# Fitting a nanobody to an acidic helical surface

How do you grip a surface where carboxylates sit right beside greasy side chains? Covering the hydrophobic parts can also strip water from a charge, which then needs a new partner. That is the problem posed by this largely helical site on a DUF3969 family protein from Bacilli.

The target: MNNKQSLEKIILIKILGIVNALEENLITIEEAEKILFSPYTIELLKTKKVSNEVLDILILGTELEDVLSLIPDKLNDSLSEIKQLSFQLLKQKNKYEIDDKVLR

Our starting nanobody: QVQLVESGGGLVQAGGSLRLSCAASGITDRPNTMAWYRQDPGKQRALVARIFLAKFTDYDDSVKGRFTISRDNAKNTVHLQMNSLKPEDTAVYYCNALVKLEGRDYWGQGTQVTVSS

Every structure and binding outcome here is computed, not measured. Numbering runs sequentially along each chain, without an antibody scheme, and all replacements are in the binder.

## 1. Asp29 to Asn and Phe56 to Ala

The predicted verdict on this variant is an improved binder. In CDR1, Asp29 pairs with target Lys46 but sits near the like-charged Glu43; neutral Asn hydrogen-bonds to that lysine without the repulsion. In CDR2, Phe56 covers target Ile71, Lys74, Asp77 and Ser78, whereas Ala keeps only Lys74, and binder Ala54 picks up Ser78. We cannot divide the credit, and both replacements enter the running best.

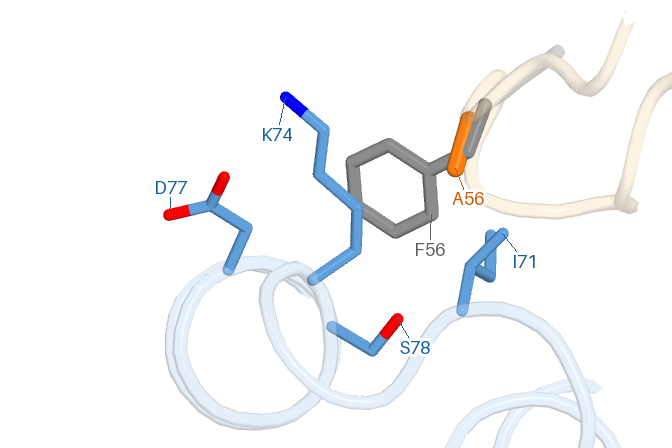
Phe56 to Ala near target Ile71, Lys74, Asp77 and Ser78, with the old side chain gray, the new orange and target residues blue. The close-ups each come from a single predicted structure, whose polar contacts are dashed; some don't hold up in repeat predictions, and the text doesn't count them.

## 2. Lys100 to Trp

When you put Trp here in CDR3, predicted affinity falls sharply. Lys100 forms a salt bridge with target Asp66 and a hydrogen bond to the Thr62 backbone. Trp cannot supply that charge, and the prediction finds no reliable placement for it.

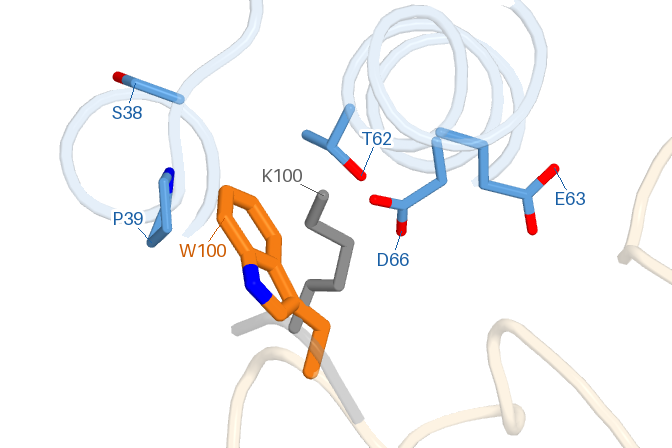
Lys100 to Trp near target Pro39, Thr62, Glu63 and Asp66.

## 3. Arg30 to Trp

This CDR1 replacement is strongly unfavorable for predicted binding. Arg30 lies against target Asp56 in a salt bridge, while Trp finds no lasting contact, and binder Ala54 loses target Ser78. The charge pair probably anchors this loop.

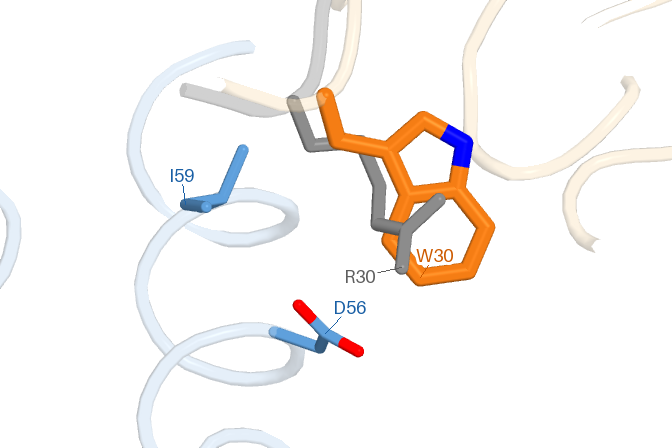
Arg30 to Trp near target Asp56 and Ile59.

## 4. Asn32 to Lys

With Lys here in CDR1, the complex is predicted to form far less readily. The short amide of Asn32 hydrogen-bonds to target Thr62 and the Ile59 backbone. The position of Lys is uncertain. Apparently, a positive charge cannot substitute for that fit, even on an acidic surface.

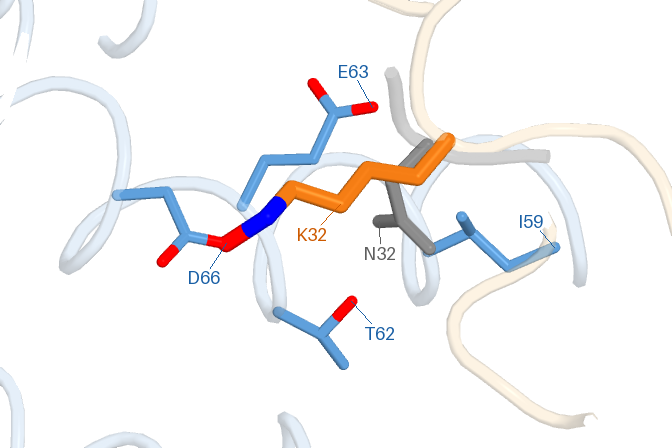
Asn32 to Lys near target Ile59, Thr62, Glu63 and Asp66.

## 5. Leu53 to Met

Think of this as an upgrade to predicted binding. Leu53, in CDR2, rests on target Ile59 and Leu60, with its backbone hydrogen-bonded to Glu63. Met preserves all that and also reaches target Asp56, plausibly because it is longer and unbranched. It joins the running best.

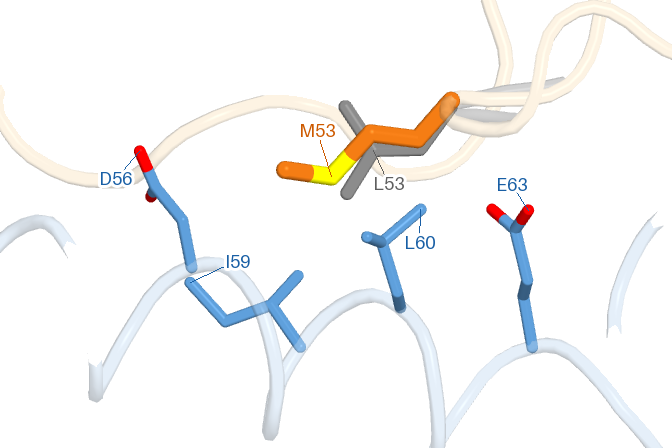
Leu53 to Met near target Asp56, Ile59, Leu60 and Glu63.

## 6. Ala54 to Ser and Lys100 to Leu

This pair is expected to weaken binding greatly. In CDR2, Ser54 adds a hydrogen bond to target Glu63 but gives up alanine's contacts with Ser78 and Glu81. Leu100 merely grazes the target, losing lysine's bonds to Thr62 and Asp66. Variant 2 makes the missing lysine a suspect, though Ser may contribute.

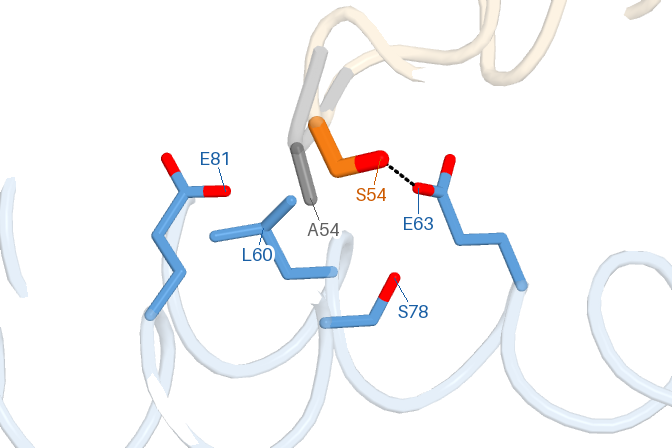
Ala54 to Ser near target Leu60, Glu63, Ser78 and Glu81.

## 7. Asn29 to Arg and Asp58 to Glu

The predicted verdict is a badly impaired binder. Arg29 gains a salt bridge with target Glu43 but brings its charge close to Lys46, asparagine's former partner. In CDR2, Asp58 rests on target Ile71, while the longer Glu only brushes Leu70 and Ile71. Either replacement could be responsible.

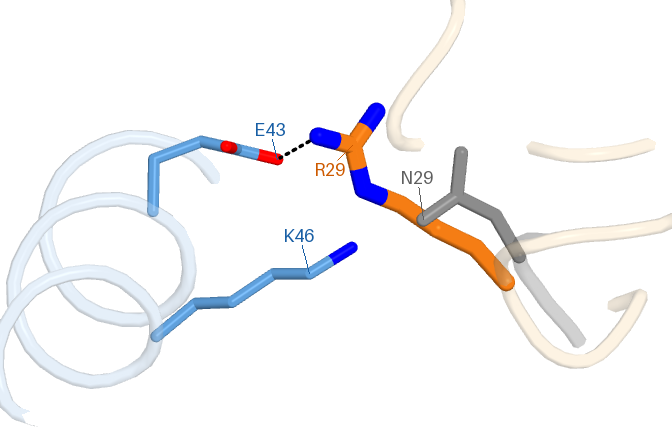
Asn29 to Arg near target Glu43 and Lys46.

## 8. Met53 to His

Put His here, and predicted affinity drops steeply. The ring still meets target Asp56 and Leu60 but loses Ile59. Binder Asn32 and Ala54 also lose their hydrogen bonds to the target's Ile59 backbone and Glu63, respectively. A rigid, polar ring seems to fit this hydrophobic patch poorly and unsettle its neighbors.

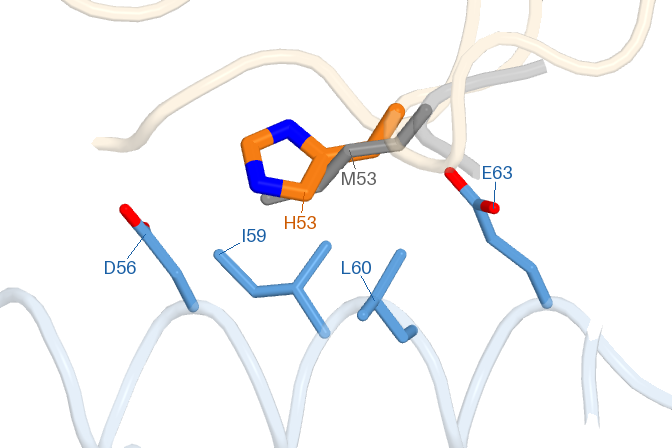
Met53 to His near target Asp56, Ile59, Leu60 and Glu63.

## 9. Asn32 to Ser and Asp58 to Val

Together, these are highly unfavorable for modelled binding. Ser32 touches target Glu63 but makes neither of asparagine's hydrogen bonds, perhaps for lack of reach. Val58 keeps aspartate's contact with target Ile71. The lost bonds are the likelier cause, although this variant cannot separate the replacements.

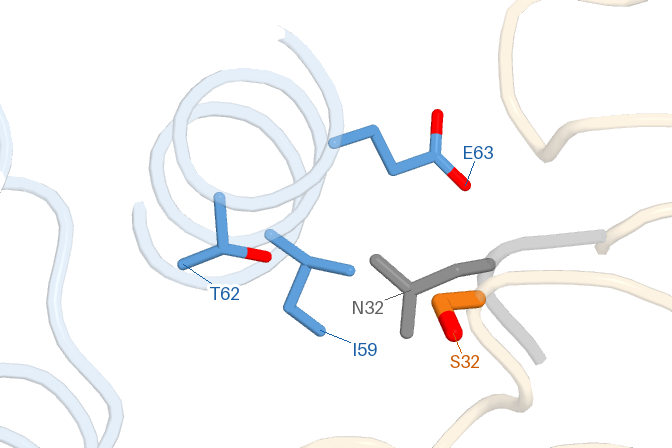
Asn32 to Ser near target Ile59, Thr62 and Glu63.

## 10. Phe52 to Leu and Asp58 to Thr

With both replacements, the complex is expected to form much less readily. Phe52, in CDR2, spans target Glu63, Asp66, Val67 and Ile71; Leu reaches only Glu63 and Val67. Thr58 stays on target Ile71, while binder Asn32 loses its bond to the Ile59 backbone. Reduced coverage may explain the loss, but Thr could share the blame.

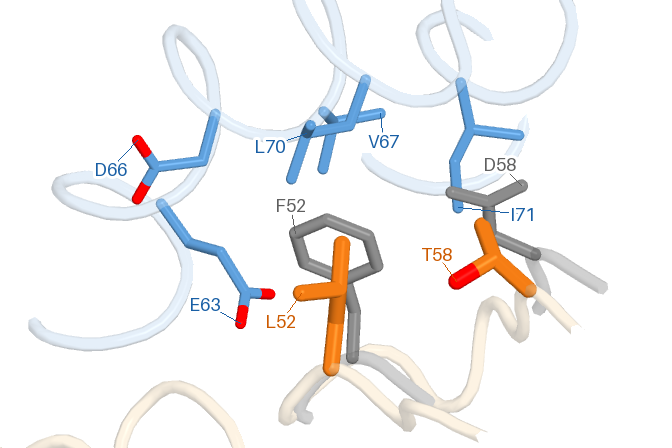
Phe52 to Leu and Asp58 to Thr near target Glu63, Asp66, Val67, Leu70 and Ile71.

## 11. Phe52 to Lys

Consider this a major downgrade to predicted binding. Lys forms a salt bridge with target Asp66 but abandons Val67 and Ile71, and binder Asn32 loses its hydrogen bonds. A new charge pair apparently cannot repay the loss of a broad hydrophobic face.

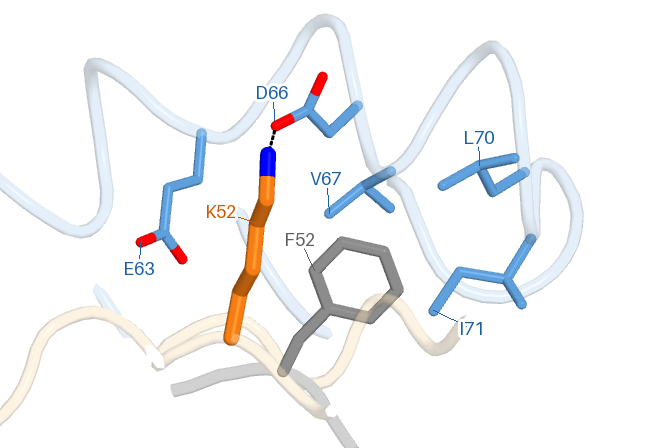
Phe52 to Lys near target Glu63, Asp66, Val67, Leu70 and Ile71.

## 12. Leu101 to Ile

This CDR3 replacement is expected to leave binding about as it is. Leu101 touches target Ile42 and Ile59, and its isomer keeps only Ile42. The exact shape seems to matter little here, and the running best retains Leu.

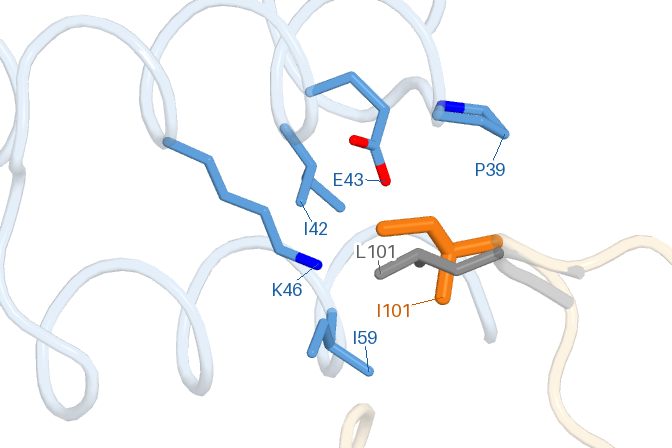
Leu101 to Ile near target Pro39, Ile42, Glu43 and Ile59.

## 13. Ala56 to Ser

The predicted verdict is a better binder. Like Ala, Ser touches target Lys74. Elsewhere, binder Asn32 gains contact with target Glu63, and binder Phe52 with target Leu70. A small hydroxyl may suit these polar surroundings, but no new hydrogen bond explains the gain. Ser56 enters the running best.

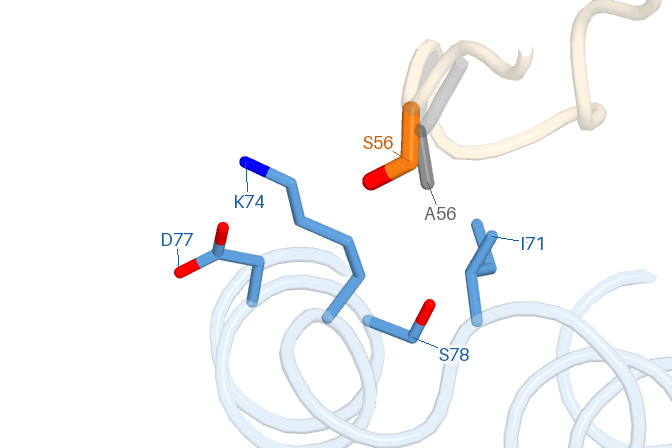
Ala56 to Ser near target Ile71, Lys74, Asp77 and Ser78.

## 14. Leu98 to Phe and Leu101 to Val

When you put these into CDR3, predicted affinity roughly holds. Position 98 only skims target Asp66 with either side chain. Val101 keeps target Ile42 and meets Glu43, while losing Pro39 and Ile59. This edge appears tolerant, and the running best is unchanged.

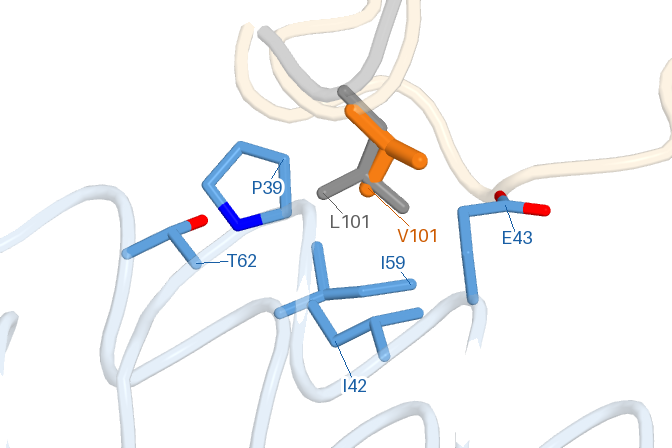
Leu101 to Val near target Pro39, Ile42, Glu43 and Ile59.

## 15. Met53 to Arg

This replacement is unfavorable for predicted binding. Arg keeps target Leu60 and the backbone bond to Glu63, but loses Ile59 and Asp56, forming no salt bridge. As with His, leaving Ile59 accompanies a setback, suggesting that this position needs a hydrophobic side chain.

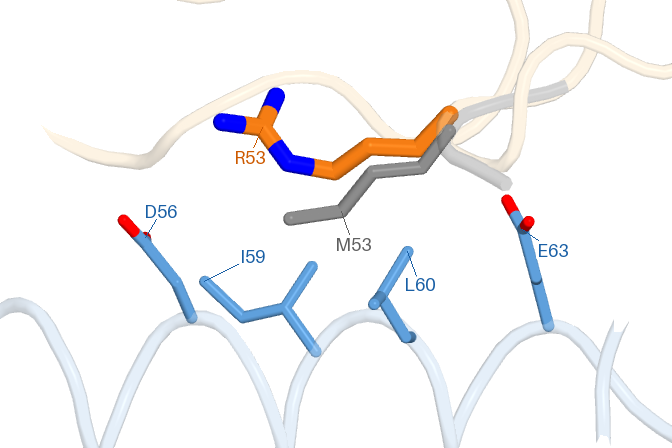
Met53 to Arg near target Asp56, Ile59, Leu60 and Glu63.

## 16. Ser56 to Arg

With Arg here, the complex is predicted to form far less readily. Arg keeps target Lys74, hydrogen-bonds to the Asp77 backbone and forms a salt bridge with Glu81. Meanwhile, binder Ala54 loses target Ser78 and Glu81, and binder Asn32 loses target Glu63. The bulky side chain may win its contacts by displacing the loop.

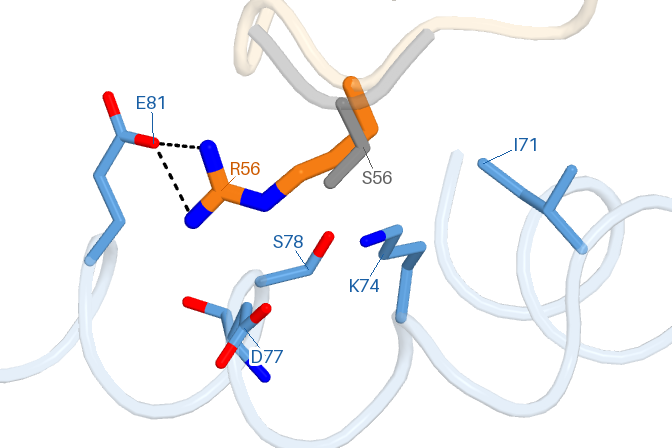
Ser56 to Arg near target Ile71, Lys74, Asp77, Ser78 and Glu81.

## What the target wants

The overall best is variant 13, carrying Asp29 to Asn, Leu53 to Met and Phe56 to Ser. It has a confidently modelled interface and is predicted to bind far better than the start.

Its sequence: QVQLVESGGGLVQAGGSLRLSCAASGITNRPNTMAWYRQDPGKQRALVARIFMAKSTDYDDSVKGRFTISRDNAKNTVHLQMNSLKPEDTAVYYCNALVKLEGRDYWGQGTQVTVSS

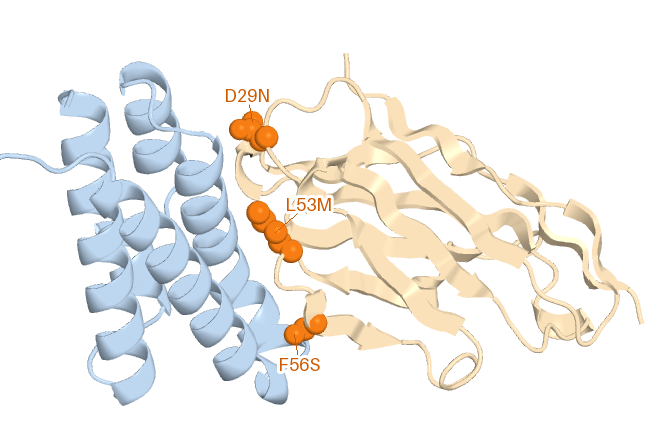
The final complex, with the target pale blue, the binder pale orange and side chains that differ from the start as orange spheres.

The predictions favor precisely placed polar partners: binder Arg30 for target Asp56, binder Lys100 for target Asp66, and binder Asn32 for target Thr62 and the Ile59 backbone. They also favor hydrophobic cover, with the binder's Phe52 ring across target Val67, Leu70 and Ile71, and its flexible Met53 on target Ile59 and Leu60.

Binder position 56 does best small and polar, while 101 accepts several aliphatic shapes. Neutral Asn29, Ala54 and Asp58 are reasonable to keep in the binder, though none of these positions is tested alone.

Above all, the predictions discourage removing the existing salt bridges, putting polar side chains on the hydrophobic patches, or adding positive charge simply because the target is acidic.